The target is a CMP/dCMP-type deaminase domain-containing protein.

Target sequence: MVSQTNPTFAVGDHEAFMEFALIQAQKSPPAANKFCVGAILVDAAKGKVLSTGYSLEYPRDYKGDPGTTHAEQCCFIKIADEHNLPEERIHEVLPANTALYTTMEPCNERLSGNMTCTTRILRLQSAIKTVYVGIKEPGTFIAHNDGQEKLEANGVKVVFPVEHWRDRITKVSMTGH

Starting minibinder: MTDAELDALGERVVYAFAEELDRALAEGPLTVPEGRRMFRRHVARLGLTDEQEEAVERAKRRIIGERYDPG

The two are predicted to dock like this:
Amino acid sequence: MVSQTNPTFAVGDHEAFMEFALIQAQKSPPAANKFCVGAILVDAAKGKVLSTGYSLEYPRDYKGDPGTTHAEQCCFIKIADEHNLPEERIHEVLPANTALYTTMEPCNERLSGNMTCTTRILRLQSAIKTVYVGIKEPGTFIAHNDGQEKLEANGVKVVFPVEHWRDRITKVSMTGH
Amino acid sequence: MTDAELDALGERVVYAFAEELDRALAEGPLTVPEGRRMFRRHVARLGLTDEQEEAVERAKRRIIGERYDPG
Repeated sequence: MVSQTNPTFAVGDHEAFMEFALIQAQKSPPAANKFCVGAILVDAAKGKVLSTGYSLEYPRDYKGDPGTTHAEQCCFIKIADEHNLPEERIHEVLPANTALYTTMEPCNERLSGNMTCTTRILRLQSAIKTVYVGIKEPGTFIAHNDGQEKLEANGVKVVFPVEHWRDRITKVSMTGH
Repeated sequence: MTDAELDALGERVVYAFAEELDRALAEGPLTVPEGRRMFRRHVARLGLTDEQEEAVERAKRRIIGERYDPG
């Protein structure tokens, strides 16, 4: 992936960014027990997409980090690999106004004990100041904690810019269920 | 125990827990704290050494992660 191939949209056009994140979600391999999620990192000051990611894009346990790869994580992996850095240090190379767009709320708690996407976001030293979310996680038999609350408690703004798309995003997320 | 024997033990323990978890889920939804409590009770009955508990934890991350993590 080359940064010059990533698109630029108008600054503040949250619908365009979320549309692009949803396109990523459509690439996810469907599975009955996993959501199809898409995410992008954006230089919010310039409207430039810095990286993309989708559920299961990278192999599970990537570089010894246990679990399936979430869309957000895949965005971070690409930046880390491009700069030859560990994932937790990508804050060193991200622009000051980096935003994350994700089609589904980042998870905050997992029964497995595997690292959550809220933890992956928060360890980046405030490099991600705003997370734009498509939908909240649909209910499951094992209820999860609200990622929005965790992020907001730690100074990350959470915004739902496309509430009128809820059904559209849910349909993509639930592909294969 | 060898590494292979530890891995096999961890898998057996976690698959047994997963059967208990599936039975509980058939009766209604659970929260993550409730599932955690069930897991702690399940493991506590076994009297495992620290090394064996580490193997169980590795198996849990893989098996519970694959079956029940949302993404």

Every structure and every change in binding described here is a computed prediction, not a measurement.

## Step 1: L25V and E66Y

The L25V/E66Y variant should bind less tightly than the starting design, which stays the running best. In binder helix 1, Leu25 rests against target Phe141 and Ile142, while the shorter valine only grazes target Thr140. In helix 3, Glu66 forms a salt bridge with target Arg60, and its backbone hydrogen-bonds to target Asn33 and Lys34. Tyrosine leans on Arg60 but loses those polar links. Either swap could be responsible.

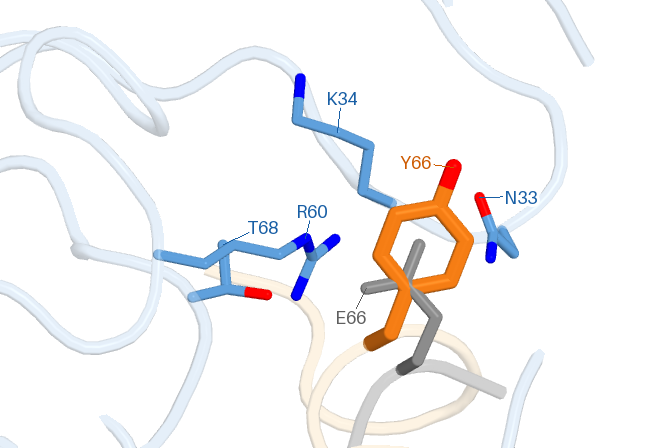
E66Y near target Asn33, Lys34 and Arg60, with the old side chain gray, the new one orange and target residues blue. The close-ups each come from a single predicted structure, whose polar contacts are dashed; only those that persist from model to model count as bonds in the text.

## Step 2: K60W

Once K60W is introduced, the predicted interaction weakens, so the swap is dropped. Binder Lys60, in helix 3, hydrogen-bonds to the backbone of target Leu111 and lies against target Ser112. Tryptophan touches and hydrogen-bonds to both, but binder Arg36 loses its salt bridge with target Glu109. A rigid ring may suit this loop less well than a flexible, charged chain.

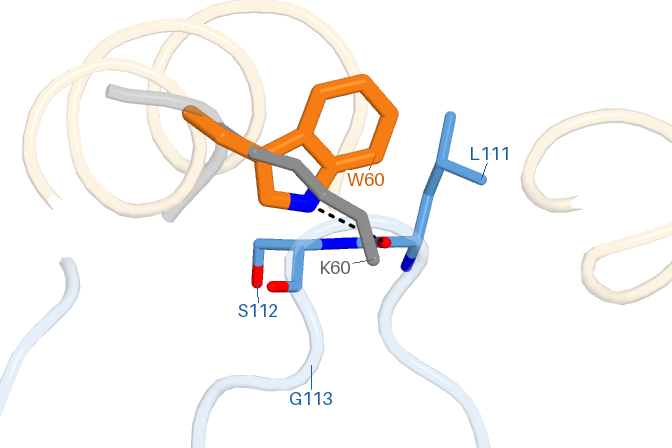
K60W beside target Leu111, Ser112 and Gly113.

## Step 3: D69S

The predicted effect of D69S on binding is a reduction, and the running best stands. Asp69, in the binder's C-terminal tail, makes a salt bridge with target Arg110 and hydrogen-bonds to target Ser112. Serine, short and uncharged, bonds to target Thr68 instead. Binder residues 65, 66 and 69 also lose their backbone bonds to target Lys34, which suggests that the acid holds this whole stretch in place.

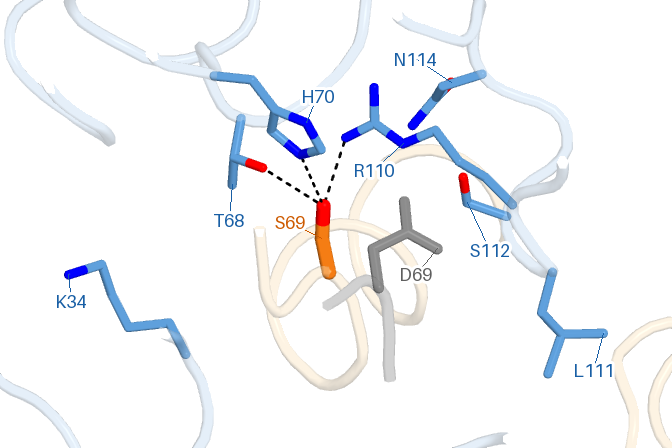
D69S among target Lys34, Thr68, Arg110 and Ser112.

## Step 4: G65A and D69E

The G65A/D69E variant should bind more tightly, and it becomes the running best. Binder Glu69 keeps the salt bridge with target Arg110 and the bond to Ser112, and with its extra methylene it also reaches the backbone of target Leu111 and Ser112. Binder Ala65 retains glycine's backbone bond to target Lys34 and may steady helix 3, since alanine favors helices. Both are plausible gains, though the step cannot separate them. They come despite binder Arg36 losing its salt bridge with target Glu109.

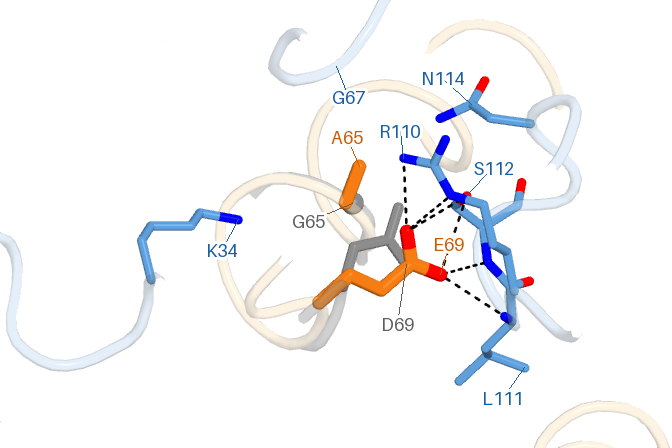
D69E and G65A near target Lys34, Arg110, Leu111 and Ser112.

## Step 5: K60W

With K60W introduced on this background, the modelled interaction weakens sharply, and lysine stays. As before, the tryptophan contacts target Leu111 and Ser112 and bonds to their backbone. This time binder Glu69 no longer sits snugly against Ser112, so the ring may be crowding a loop that both residues use. The contacts alone don't explain so large a drop.

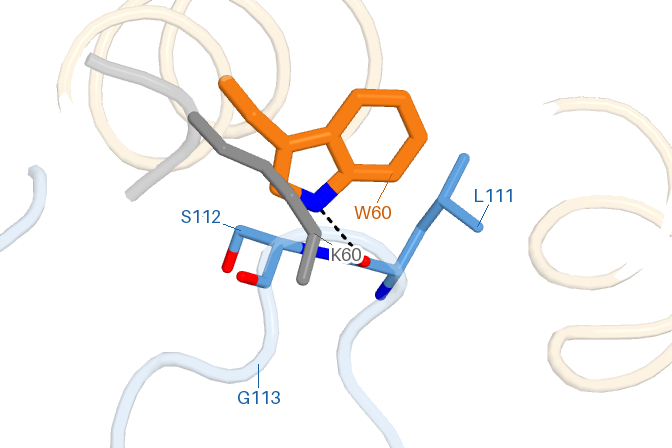
K60W next to target Leu111, Ser112 and Gly113.

## Step 6: G71Q

The computed effect of G71Q is an improvement, giving a new running best. Gly71, the binder's last residue, only brushes target Phe35, Val37 and His70. Glutamine lies against target Met104, and its side chain hydrogen-bonds to target Glu137 and the backbone of Glu105. Its own backbone bonds to target Thr68 and His70. A flexible amide that can both donate and accept hydrogen bonds seems well suited to this partly polar pocket.

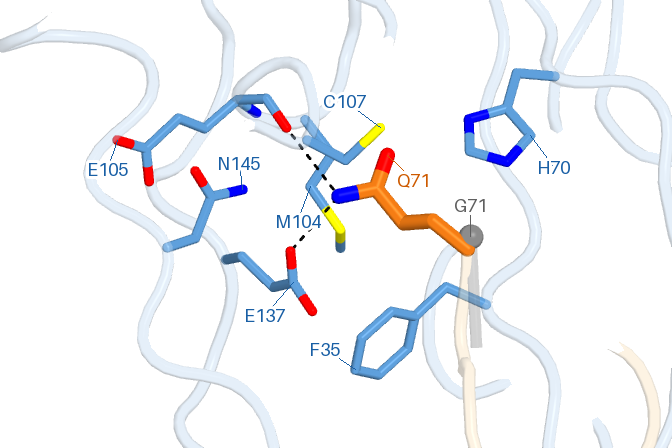
G71Q among target His70, Met104, Glu105 and Glu137.

## Step 7: K60V and Q71F

The K60V/Q71F variant should bind far less tightly than the running best and is discarded. Binder Val60 cannot reach the target loop that lysine contacts. Binder Phe71 touches much of the pocket, including target Phe35, Val37, Met104 and Cys107, but its ring cannot replace glutamine's hydrogen bonds to Glu105 and Glu137. The added hydrophobic contact evidently does not cover the combined losses.

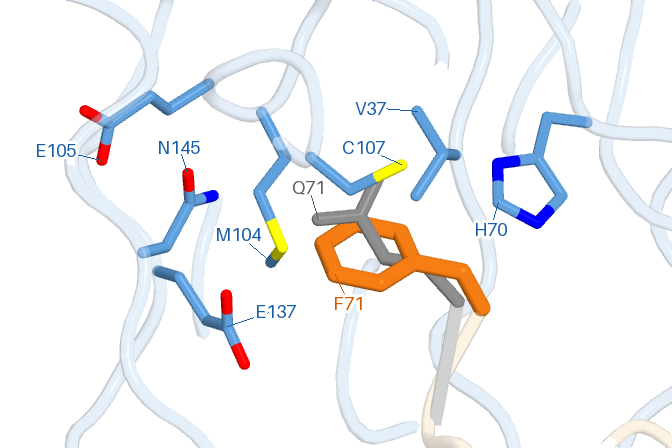
Q71F among target Val37, His70, Met104, Cys107 and Glu137.

## Step 8: L30V, V32F and A65Y

Once L30V, V32F and A65Y are introduced, the predicted interaction weakens, and none is kept. In the binder loop after helix 1, Leu30 pairs backbone to backbone with target Phe141, a bond that Val30 loses. Phe32, in binder helix 2, extends valine's contact with target Glu109 and Leu111 to Arg110 and Ile142. Binder Tyr65 adds a hydrogen bond to target Thr69, but binder Lys60 loses its bond to Leu111. The lost bonds may outweigh the new surface, though no single swap can be blamed.

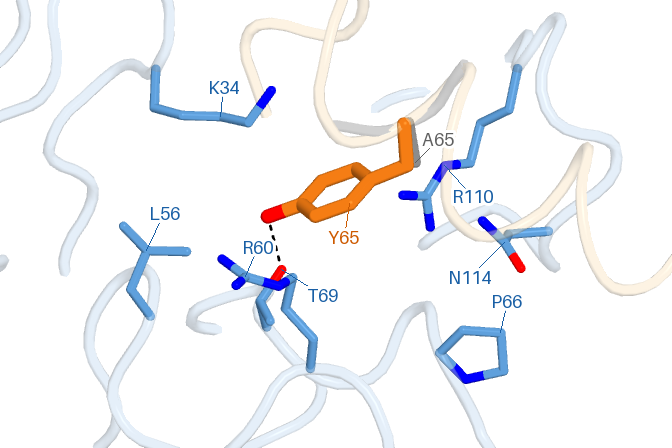
A65Y near target Lys34, Arg60 and Thr69.

## Step 9: D3E, R61Q and R67L

The predicted effect of D3E, R61Q and R67L is roughly neutral, so the running best is unchanged. Binder position 3, in helix 1, makes no lasting target contact with either acid, and position 67, in helix 3, only skims target Asn33 either way. Binder Gln61, also in helix 3, keeps arginine's contacts with target Pro66 and Asn114 and adds a side-chain hydrogen bond to Asn114. Binder Gln71 shifts away from target Met104 and Glu105, at no evident net cost.

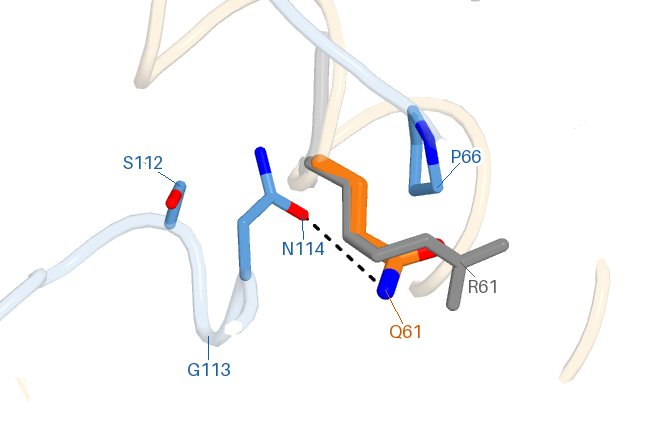
R61Q beside target Pro66 and Asn114.

## Step 10: I64A and Q71H

The I64A/Q71H variant should bind much less tightly and is not carried forward. Ala64, in binder helix 3, still touches target Leu111 and Ser112, but offers less hydrophobic surface than isoleucine. Binder His71 keeps the hydrogen bond to target Glu137 while losing those to Thr68, His70 and Glu105. Thinner packing and a stiffer residue in the pocket could both contribute.

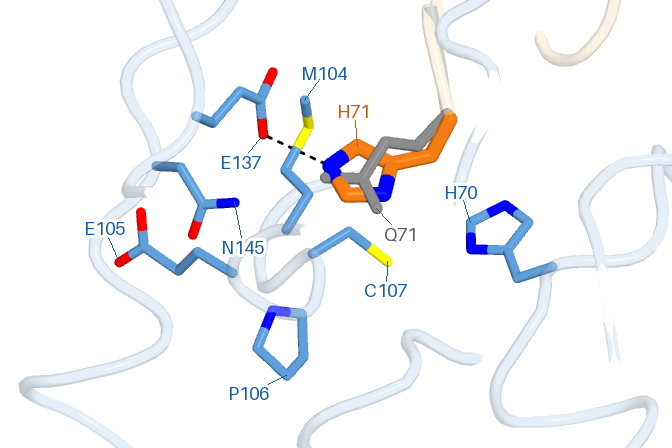
Q71H among target His70, Met104, Glu105 and Glu137.

## Step 11: L30M, R61A and I64H

With L30M, R61A and I64H introduced, the modelled interaction weakens greatly, and all are dropped. Binder Met30 preserves the backbone pairing with target Phe141 and adds contact with Ile142. Binder Ala61 keeps its backbone bond to target Asn114, but its side chain no longer lies against it. Binder His64 puts a polar ring where isoleucine meets target Leu111 and Ser112. The helix 3 swaps look the likelier causes, but neither is tested alone.

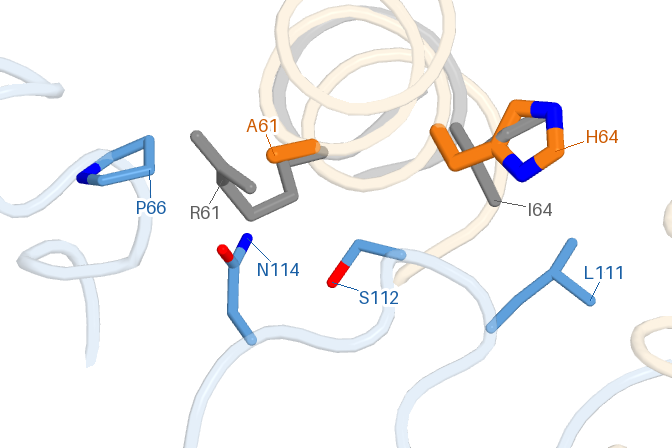
R61A and I64H near target Pro66, Leu111, Ser112 and Asn114.

## Step 12: R61Q and P70Q

The computed effect of R61Q and P70Q is a large reduction, so the running best holds. Binder Gln61 preserves the contacts with target Pro66 and Asn114. In the binder's tail, Pro70 nestles against target Phe35 and Thr140. Gln70 keeps the backbone bond to Phe35 but turns toward target Lys34 and Thr68, and binder Ala65 and Glu69 lose their backbone bonds to Lys34. Since R61Q is tolerated in step 9, the likelier cause is losing the proline ring that shapes the tail.

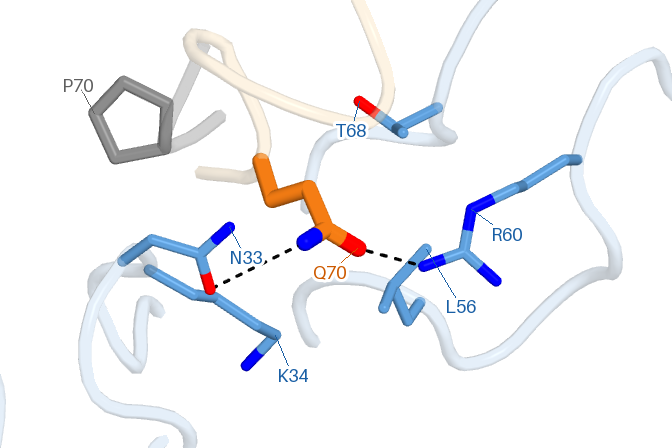
P70Q near target Asn33, Lys34 and Thr68, with the old binder laid onto the new pose.

## Step 13: R61Q

The R61Q variant should bind about as well as the running best, which it does not replace. Like arginine, binder Gln61 lies against target Pro66 and Asn114, and here its amide also hydrogen-bonds to Asn114. The positive charge therefore appears dispensable, which supports P70Q as the source of the loss in step 12.

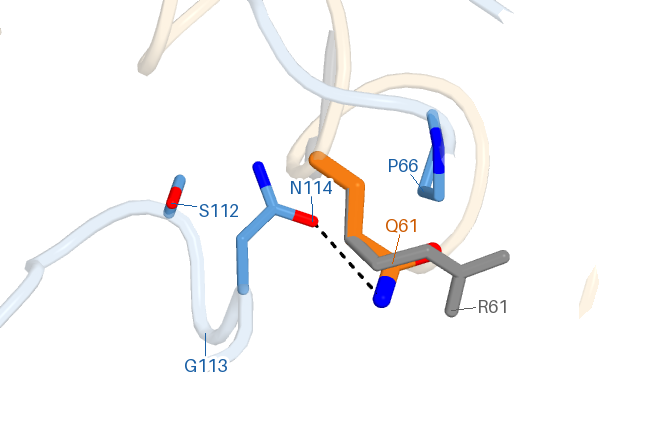
R61Q next to target Pro66, Gly113 and Asn114.

## Step 14: K60Q and E69F

Once K60Q and E69F are introduced, the predicted interaction weakens severely, and the pair is discarded. The variant has no reliable modelled placement on the target, so its contacts cannot be read. Both original binder residues grip the target loop from Arg110 to Ser112, and phenylalanine can supply neither glutamate's salt bridge nor its side-chain hydrogen bonds. That is a reasonable explanation, though K60Q may contribute too.

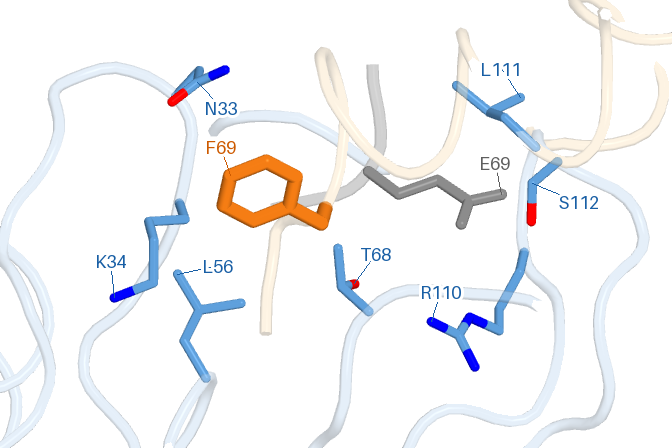
E69F near target Lys34, Arg110, Leu111 and Ser112.

## Step 15: E69L

The predicted effect of E69L is a large reduction, and glutamate stays. Binder Leu69 abandons target Arg110, Leu111 and Ser112 and settles by target Asn33, Lys34 and Thr68. The tail rearranges with it: binder Pro70 loses its backbone bond to target Phe35, and Gln71 loses its bond to target His70. Leucine is close to glutamate in size, so this result, like D69S, points to the carboxylate as the anchor.

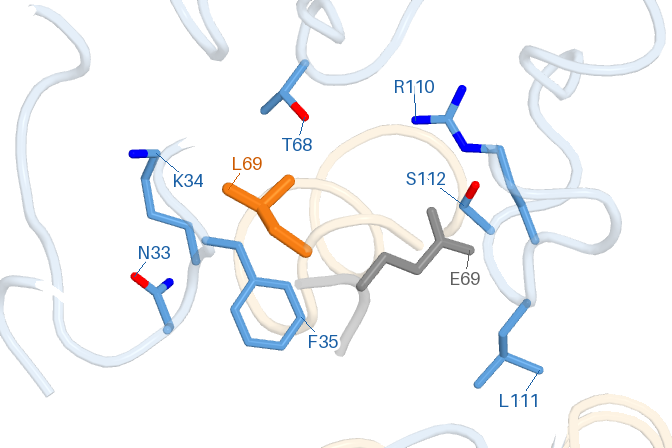
E69L among target Asn33, Lys34, Thr68 and Arg110.

## Step 16: R36L

The R36L variant should bind about as well as the running best and is not adopted. In this background Arg36, in binder helix 2, only grazes target Arg110 and Leu111. Leucine makes hydrophobic contact with Leu111, while binder Val32 loses its own contact there. One contact seems simply to replace the other.

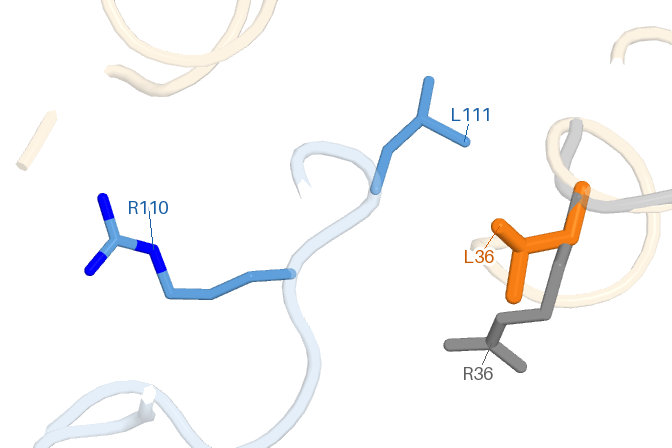
R36L beside target Arg110 and Leu111.

## Step 17: T31Y, L46V and R61Q

With T31Y, L46V and R61Q introduced, the modelled interaction strengthens, and this variant becomes the running best. In the binder loop, Thr31 skims target Ile142 and Tyr31 just skims Ala143. Position 46, in binder helix 2, stays off the interface, and Gln61 keeps the contacts with target Pro66 and Asn114. The gains are indirect: binder Pro29 meets target Gly139 and Ala143, and binder Phe17 meets target Leu111, although binder Leu25 and Gln71 lose some contact. R61Q alone is neutral, so the other swaps may help reseat the binder, but the contacts don't settle how.

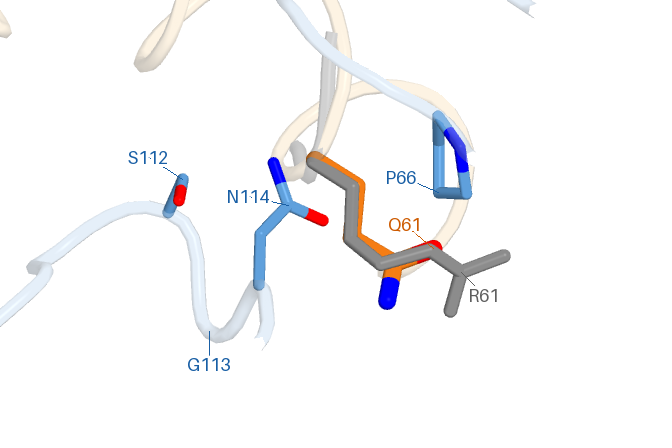
R61Q near target Pro66, Ser112 and Asn114.

## The overall best design

Final sequence: MTDAELDALGERVVYAFAEELDRALAEGPLYVPEGRRMFRRHVARVGLTDEQEEAVERAKQRIIAERYEPQ

This design carries T31Y, L46V, R61Q, G65A, D69E and G71Q. It is predicted to bind far better than the starting design, with a confidently modelled interface.

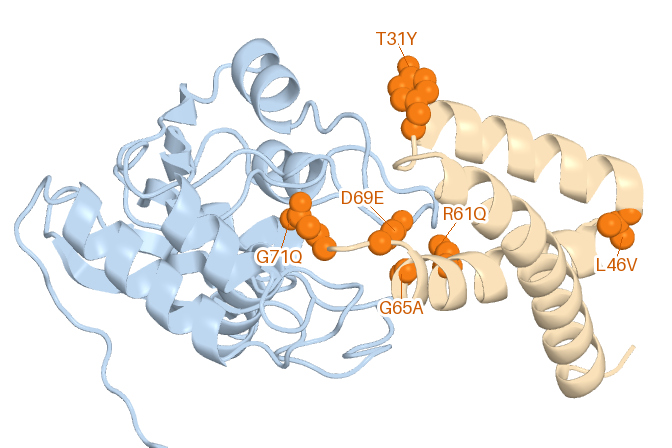
The final complex, with the target pale blue, the binder pale orange and side chains that differ from the start as orange spheres.

## What this target wants

The predictions favor a binder anchored by its C-terminal tail. Position 69 needs an acid, with glutamate reaching target Arg110 and the Leu111 and Ser112 backbone. Proline at 70 sits against target Phe35 and probably sets the tail's shape. Glutamine at 71 supplies hydrogen bonds to target Glu105 and Glu137.

In binder helix 3, the favored designs keep lysine at 60 and isoleucine at 64 against target Leu111 and Ser112, a small residue at 65, and glutamate at 66 facing target Arg60. Position 61 accepts arginine or glutamine, and position 36 in helix 2 accepts arginine or leucine. Hydrophobic binder residues Phe17, Leu21, Pro29, Leu30 and Val32 cover target Leu111 and the Phe141 to Ala143 loop, where the Leu30 backbone also pairs with the target.

The predictions argue most directly against removing the acid at 69 or placing tryptophan at 60. On evidence from combined swaps, they also disfavor replacing Pro70 or Ile64 and putting a ring at 71. Extra contact from a bulky side chain is generally a poor trade here when it costs the hydrogen bonds that hold the binder to the target's loops.